Student: The target is a bacterial transcriptional regulator of the ArsR family: METQDAVPALAALAQSTRLNAFRALVQAGPDGMAQGELARCLDVQPATLSFHLQQLEQAGLVHGRRQSRHIYYAADYEGMRRLLAFLTEDCCGGRPEICGDLANHAAECAADDGDGSS

The starting antibody Fv, with heavy (HC) and light (LC) chains each numbered sequentially, is: VH: QVQLQQSGAELVKPGASVKLSCKASGYLSTLDLINWVRQRPEQGLEWIGWIRLSSGNTQYNEKFKGKATLTTDTSSSTAYMQLSRLTSEDSAVYFCARQYMLGPFDYWGQGTLVTVSA VL: DIVMTQSPATLSVTPGDRVSLSCRASQSVSTNLHWYQQKSHESPRLLIKYASILESGIPSRFSGSGSGSDFTLSINSVEPEDVGVYYCQNNRDMTATFGAGTKLELK

Predicted structure:
């Protein structure tokens, strides 16, 4: 990932509804959630949410799929991992304790860290 | 960080109604939900429904529709639950719990004992 | 509606034992499954969030695993203060469903 890829991704997240939508989809897991449920979760009108989801999708942060009568959205975990890895690429310069599990999560996405490692 | 203070114990007669309160304090988000949970004597946890403090929007467990009514006073960050047409089956401890977006119930009130006795 | 099934209903243990508590969802909840501990006369307390993430302040002897429909709470060395009831809960569909609980007691 290069700066020219990261800037659009960051710009897509620089709005409260899009940031909350992205965070909710991360919490929902790899299967994502139906757009109507996401609108209820965020307390926003469906049309407003649809616009924001398109912005996130164009930036490679989420992806939509049609399943039955619903449109499901999920976070693009690989896209998120690449963005986090890019942002933290040099932050651990000789200081791995600063980046800790953040760098591992960015690289692996599904890392199991429930054991309280630090 | 977030604290939930519930109203005191209630002793009421069958057929009456009661209104319980749950006051949230600390750092709150417009995305916060207050969930209500019933625990009858020596029984498990039953989800009743949630209310969004910022908007008053609700969702109910179907089992409790017509029994429970959730309201909010946004100015005081207080959620209310009215229980109607009480019977001995409604005798229980009632908890409120905070949920941020799709997260867990991370903060719980102390519970309110409701006793329905003839 | 999603049904959460916990087993066993009661688990009698000796301090130091390694134990596992099971929770099964009737349909996939992905990782939107949380574990709570309730001690006698107390409010429930969050232990594990999102199947496997330990809540701040919870002892490291607790761990969670699983995704989809089969989940496990593990205690690698039970302490006497771990006595209580353990509930799993999902909230994926903007609802919440608790399992019936597993009572952990000392022999």
């Amino acid at each position: 990932m290069e700066t020219q890829d990261a800037v659009p991704a960051l710009a897509a997240l620089a709005q409260s509804t899009r940031l909350n939508a992205f965070r909710a989809l991360v919490q929902a897991g790899p299967d994502g959630m139906a757009q109507g449920e996401l609108a209820r979760c965020l307390d926003v009108q469906p049309a407003t949410l649809s616009f924001h989801l398109q912005q996130l999708e164009q930036a490679g942060l989420v992806h939509g799929r049609r399943q039955s009568r619903h449109i499901y959205y999920a976070a693009d975990y690989e896209g998120m991992r690449r963005l986090l890895a890019f942002l933290t690429e040099d932050c651990c310069g000789g200081r791995p304790e600063i980046c800790g599990d953040l760098a591992n999560h960015a690289a692996e996405c599904a890392a199991d860290d429930g054991d309280g490692s630090s | 960080q977030v604290q939930l203070q519930q109203s005191g114990a209630e002793l009421v007669k069958p057929g009456a109604s009661v209104k319980l309160s749950c006051k949230a304090s600390g750092y709150l988000s417009t995305l916060d939900l207050i969930n209500w949970v019933r625990q009858r004597p020596e029984q498990g946890l039953e989800w009743i429904g949630w209310i969004r403090l910022s908007s008053g929007n609700t969702q109910y467990n179907e089992k409790f529709k017509g029994k429970a009514t959730l309201t909010t006073d946004t100015s005081s960050s207080t959620a209310y639950m009215q229980l109607s047409r009480l019977t001995s089956e409604d005798s229980a401890v009632y908890f409120c719990a905070r949920q941020y977006m799709l997260g867990p119930f991370d903060y719980w009130g102390q519970g309110t004992l409701v006793t329905v006795s003839a | 509606d999603i049904v959460m099934t916990q087993s066993p209903a009661t688990l009698s243990v000796t301090p130091g034992d390694r134990v596992s508590l099971s929770c099964r969802a009737s349909q996939s909840v992905s990782t939107n499954l949380h574990w709570y501990q309730q001690k006698s006369h107390e409010s429930p307390r969050l232990l594990i969030k999102y199947a496997s993430i330990l809540e701040s302040g919870i002892p490291s002897r607790f761990s969670g695993s699983g995704s989809g429909s089969d989940f496990t709470l593990s205690i690698n060395s039970v302490e006497p203060e771990d006595v209580g009831v353990y509930y799993c809960q999902n909230n994926r569909d903007m609802t919440a469903t608790f399992g019936a609980g597993t009572k952990l007691e000392l022999k």

All structures and binding effects here are computed predictions, not experimental measurements.

The first trial pairs HC L102V with LC D93N. HC L102 rests against target A24, Q27, A28, M33 and C41, and its backbone hydrogen-bonds to Q27. LC D93 sits near the like-charged target E37. Should I expect a boost in binding?

Tutor: No, expect about the same, so the starting design remains the template. LC N93 gains a backbone hydrogen bond to E37, but the shorter valine loses A24, A28 and the Q27 bond. Relieved repulsion may offset poorer packing.

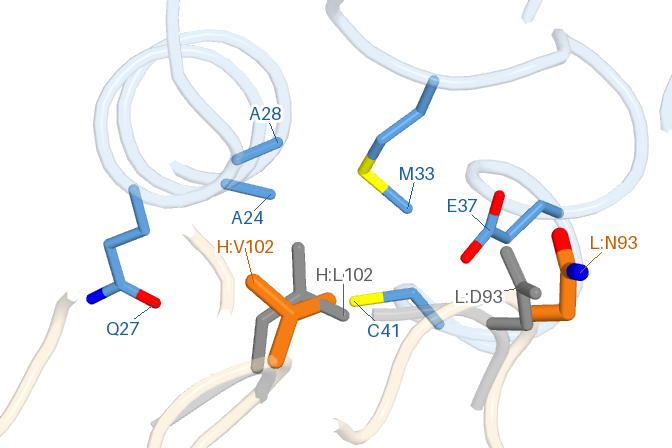
HC L102V and LC D93N near target Q27, M33, E37 and C41, with old side chains gray, new ones orange and target residues blue. Here and below, any dashes link polar atoms that lie close in one sampled model; the text counts only contacts that most of the models share.

Student: Next come HC N57R, Q59W and M101Y. HC N57 hydrogen-bonds to target D43, HC Q59 grazes target R40, and HC M101 packs against target R23 and A24. Predicted gain, loss or no change?

Tutor: A large loss. The model cannot place the antibody reliably. All three replacements are bulkier, so crowding is plausible, but none can be singled out.

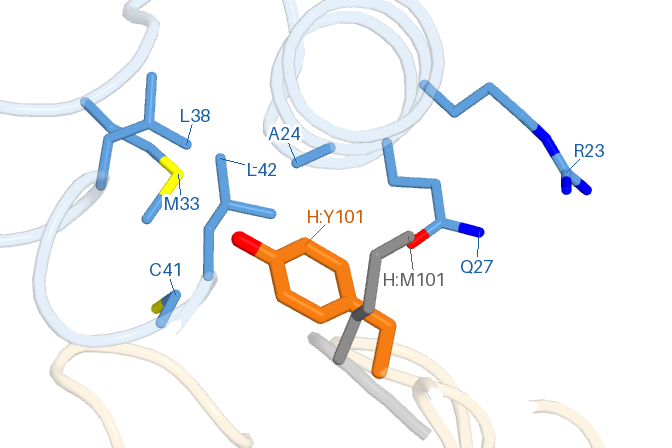
HC M101Y with target R23, A24, Q27 and C41.

Student: LC L54, in CDR-L2, makes no consistent contact with the target. Is the interaction likely to be reinforced by L54E?

Tutor: No, likely left as is. The glutamate also stays unengaged. LC R92 gains a salt bridge to target D31, but the template stands.

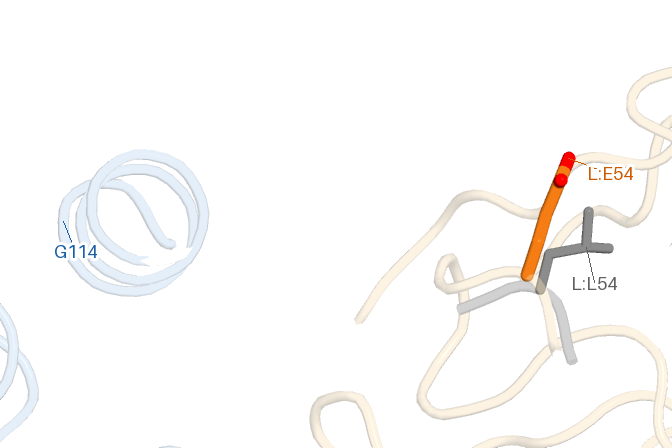
LC L54E with target G114.

Student: HC Y100 hydrogen-bonds to target R23, LC D93 lies near target E37, and LC M94 contacts target C41. How would you classify predicted binding with HC Y100F, LC D93Y and LC M94F together?

Tutor: Essentially unchanged, so none is kept. HC F100 lies against R23 and bonds to target Q27 through its backbone, LC Y93 only brushes E37, and LC F94 covers target R40 and C41. Gains and costs may be cancelling.

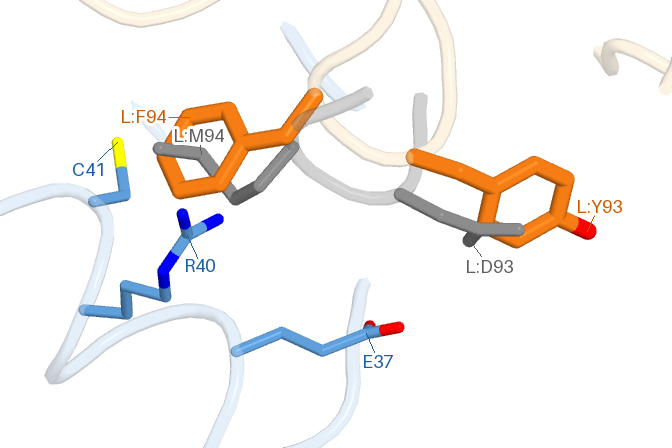
LC M94F and D93Y with target E37, R40 and C41.

Student: HC Y100F alone removes the hydroxyl from the residue bonded to target R23. Is this variant predicted to bind weaker or stronger than the template?

Tutor: Stronger, most likely, and it becomes the template. The ring packs against R23, its backbone bonds to target Q27, and LC N32 gains a bond to the Q27 backbone. Shedding the hydroxyl may let this CDR-H3 loop seat better. The two LC mutations apparently masked that benefit before.

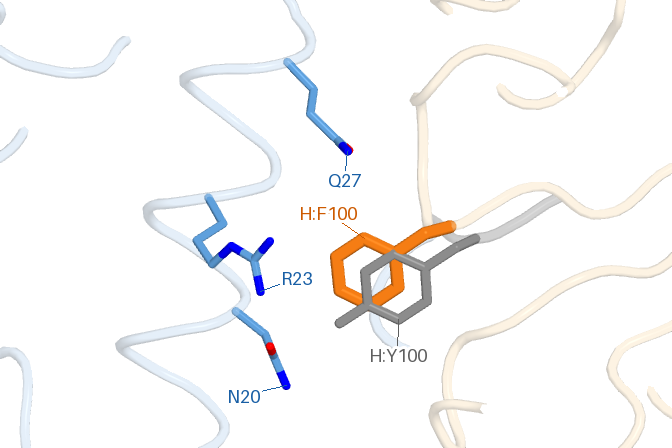
HC Y100F with target N20, R23 and Q27.

Student: HC L31, in CDR-H1, nestles against target N20 and L42. What is the expected affinity change for L31Y?

Tutor: A large decrease. Tyrosine keeps those neighbors, but HC F100 loses its bond to target Q27, and HC M101 loses contact with target R23 and Q27. In this setting, the larger ring seems to unsettle CDR-H3.

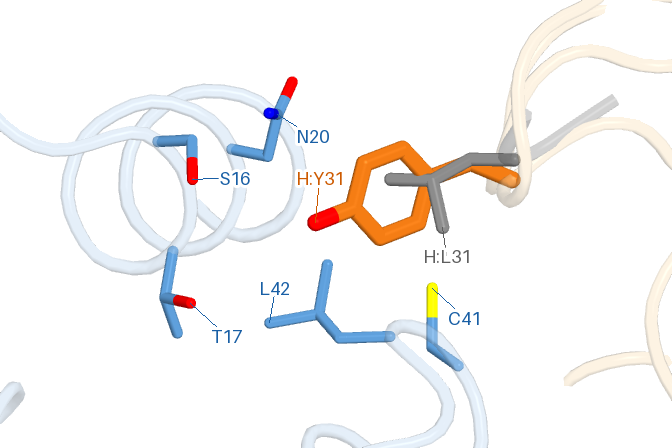
HC L31Y with target S16, N20 and L42.

Student: HC F100 lies against target R23, HC L102 covers target Q27, A28, M33 and C41, and both backbones bond to Q27. Should I expect F100L with L102I to boost binding?

Tutor: No, expect a decline. HC L100 scarcely reaches R23 or Q27, while HC I102 keeps its bond but loses M33 and C41. Both probably fit less well, though their effects cannot be separated.

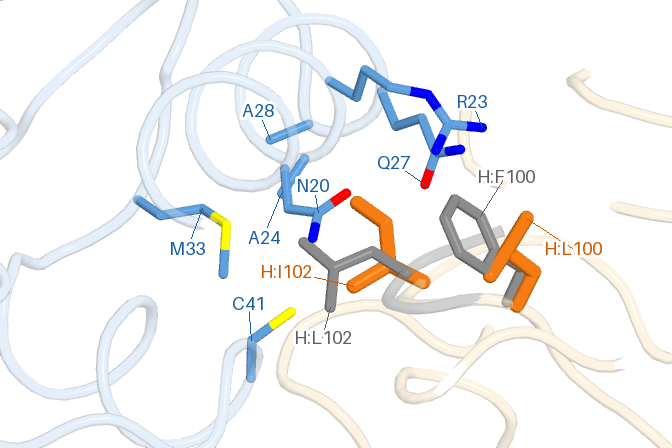
HC F100L and L102I with target R23, Q27, M33 and C41.

Student: HC F100S puts a small polar residue in place of that ring on target R23. Predicted gain, loss or no change?

Tutor: Loss. Serine leaves R23 and only skims target Q27, which also loses its bonds to LC N32 and Y50. The ring appears to support a network spanning both chains.

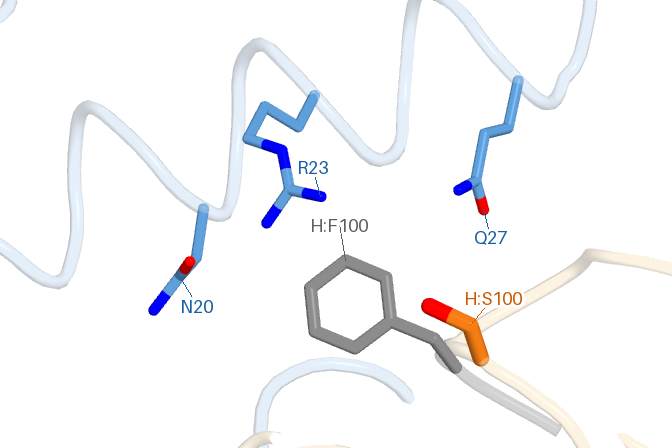
HC F100S with target N20, R23 and Q27.

Student: LC M94, in CDR-L3, now contacts target R40 and C41. Is the interaction likely to be reinforced by M94P?

Tutor: No, likely badly undermined, with no dependable binding arrangement. Phenylalanine was accommodated here alongside other mutations, so proline's short reach or constrained backbone may be responsible.

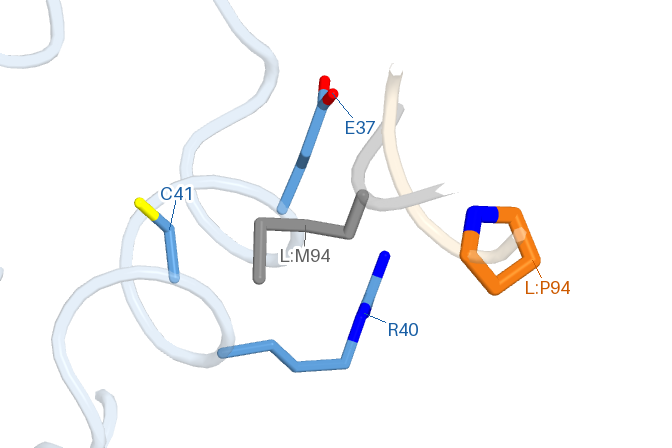
LC M94P with target E37, R40 and C41.

Student: LC D93 now only brushes target E37 and R40. Is predicted binding increased, decreased or unchanged by D93H?

Tutor: Increased, making this the template. Histidine packs against E37 and hydrogen-bonds to it, although LC M94 loses R40. A hydrogen-bond donor plausibly suits this acidic neighbor better than another negative charge. Asparagine and tyrosine brought no net gain, but neither was tried alone.

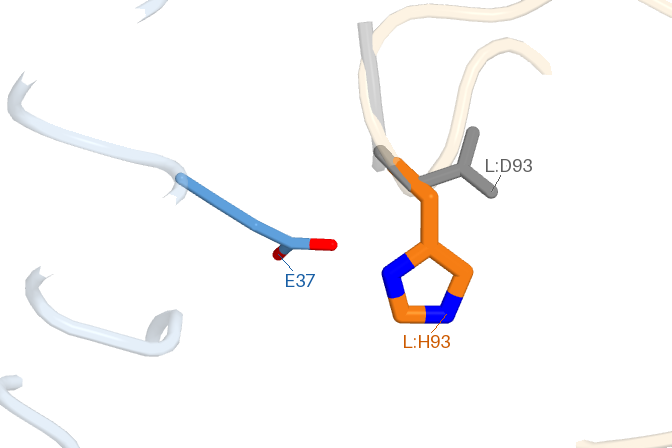
LC D93H with target E37.

Student: LC N32, in CDR-L1, bonds to the backbone of target Q27 and touches target A28. Is the N32Y variant predicted to bind weaker or stronger?

Tutor: Much weaker, most likely. Tyrosine retains A28 but loses the bond, and HC F100 and M101 lose their hold on Q27 too. A compact amide seems to fit where a ring cannot.

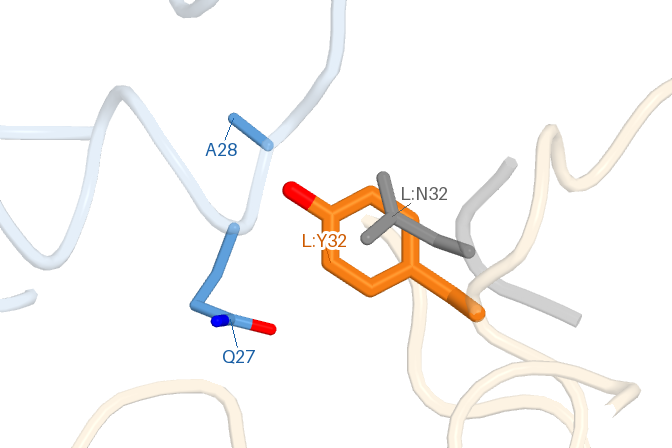
LC N32Y with target Q27 and A28.

Student: HC F100 bonds through its backbone to target Q27, LC S30 skims target A28 through D31, and LC R92 bonds to the backbone of target A28 and G32. What affinity change is expected from HC F100V, LC S30T and LC R92Q?

Tutor: A large decrease. LC T30 packs against target P30, but HC V100 hardly reaches Q27 and LC Q92 disengages. Losing the ring and arginine's long reach probably both matter, though neither is isolated here.

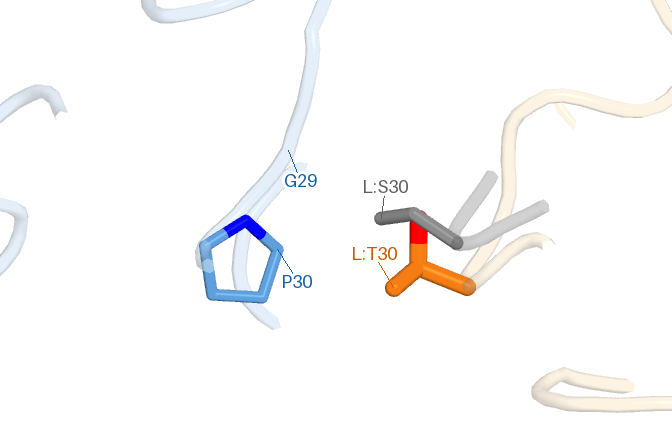
LC S30T with target G29 and P30, the old binder laid onto the new pose.

Student: HC L31 contacts target N20 and L42, while LC Y50 packs against target Q27 and hydrogen-bonds to it. Should I expect HC L31F with LC Y50V to boost binding?

Tutor: No, expect a steep decline. HC F31 keeps the same neighbors, but LC V50 makes no lasting contact, and HC M101 loses target Q27 and C41. That echoes L31Y, though removing the LC tyrosine could also explain it.

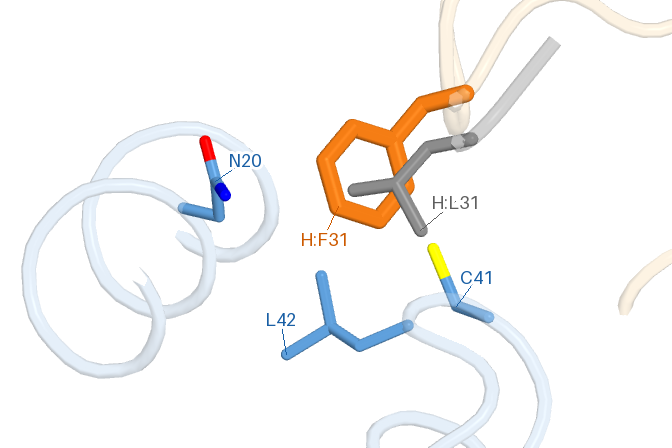
HC L31F with target N20, C41 and L42.

Student: Next are HC L31Y, M101L and G103S. HC L31 touches target N20 and L42, HC M101 packs against target R23, A24, Q27 and C41, and HC G103 grazes Q27. Predicted gain, loss or no change?

Tutor: Gain, and all three enter the template. HC Y31 adds a hydrogen bond to target S16, HC L101 trades Q27 for N20, and HC S103 still only grazes Q27. Since L31Y alone fared badly, context matters. Perhaps leucine accommodates the ring better than methionine, but no variant isolates that.

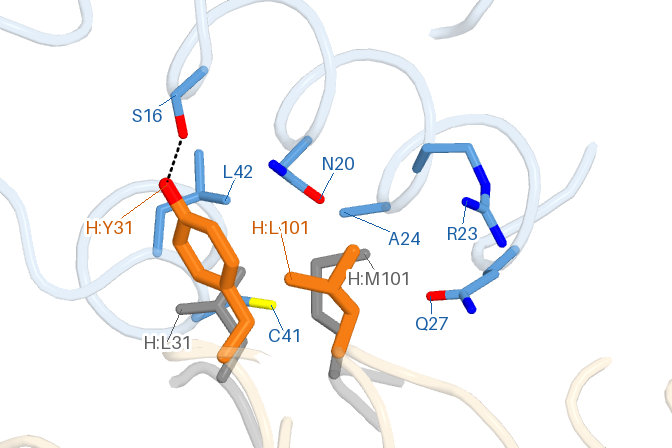
HC M101L and L31Y with target S16, N20, R23, A24 and L42.

Student: LC S30 now hydrogen-bonds to target D31. Is the interaction likely to be reinforced by S30G?

Tutor: No, likely left as is, and serine stays. Its bond disappears, as do those from LC R92 to target A28 and G32. The contacts do not explain why this costs so little.

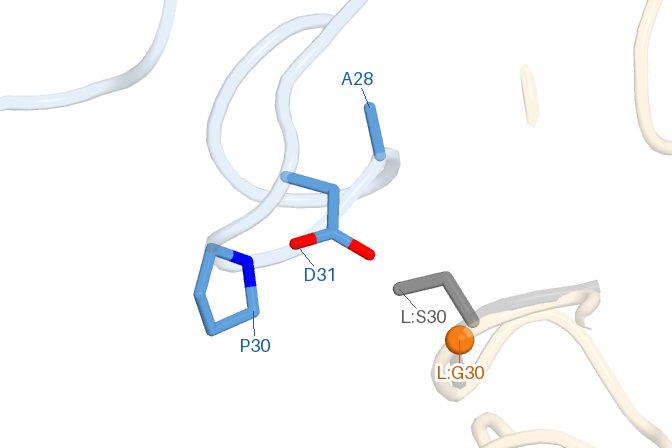
LC S30G with target A28, P30 and D31.

Student: Neither HC L33 nor LC V29 consistently touches the target. How would you classify predicted binding with HC L33D and LC V29I?

Tutor: Increased, and both are kept. Neither new residue engages the target. HC Y31 swaps its bond to target S16 for one to the target L42 backbone, while HC R52 and S55 lose bonds to target R40 and D43, respectively. These shifts do not explain the gain; an indirect effect on loop shape is possible.

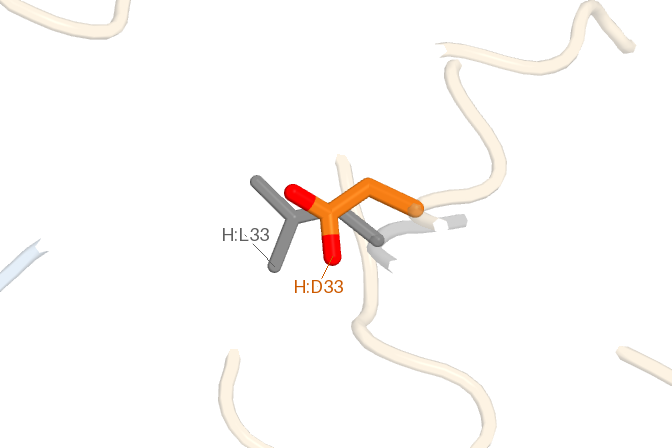
HC L33D, with no target residue close enough to be drawn.

Student: Which design is best overall?

Tutor: This last one, predicted to bind far better than the start, with a confidently modelled interface. It carries HC L31Y, L33D, Y100F, M101L and G103S, plus LC V29I and D93H: VH: QVQLQQSGAELVKPGASVKLSCKASGYLSTYDDINWVRQRPEQGLEWIGWIRLSSGNTQYNEKFKGKATLTTDTSSSTAYMQLSRLTSEDSAVYFCARQFLLSPFDYWGQGTLVTVSA VL: DIVMTQSPATLSVTPGDRVSLSCRASQSISTNLHWYQQKSHESPRLLIKYASILESGIPSRFSGSGSGSDFTLSINSVEPEDVGVYYCQNNRHMTATFGAGTKLELK

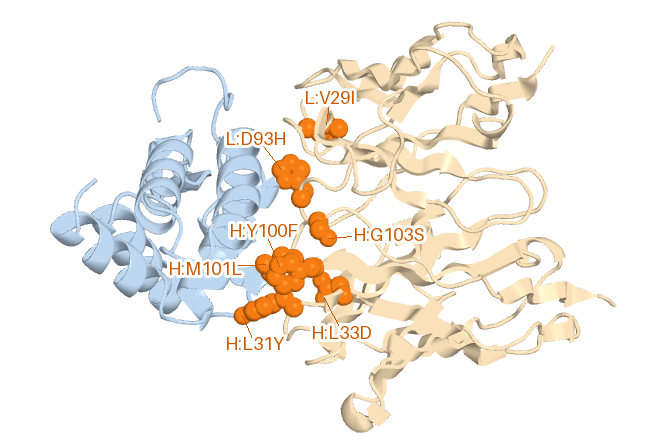
The final complex, with the target pale blue, the binder pale orange and side chains that differ from the start as orange spheres.

Student: What does this target want from a binder?

Tutor: The predictions favor hydrophobic CDR-H3 side chains against the target helix running from N20 to A28: phenylalanine at HC 100 on R23, leucine at HC 101 over N20 and A24, and leucine at HC 102 reaching M33 and C41. Target Q27 is the hub, held by the CDR-H3 backbone, the compact amide of LC N32 and the ring of LC Y50.

Around that core, they favor a histidine donor at LC 93 facing target E37, and retain LC M94 against target R40 and C41, with HC R52 and N57 pairing with target D43. LC R92 reaches the target backbone at A28 and G32, though those bonds seem dispensable in one variant.

They disfavor small or aliphatic residues at HC 100, tyrosine at LC 32, proline at LC 94, and enlarging HC 57, 59 and 101 together. A ring at HC 31 is favored only in the design background that includes HC L101 and S103, so judge it together with its neighbors.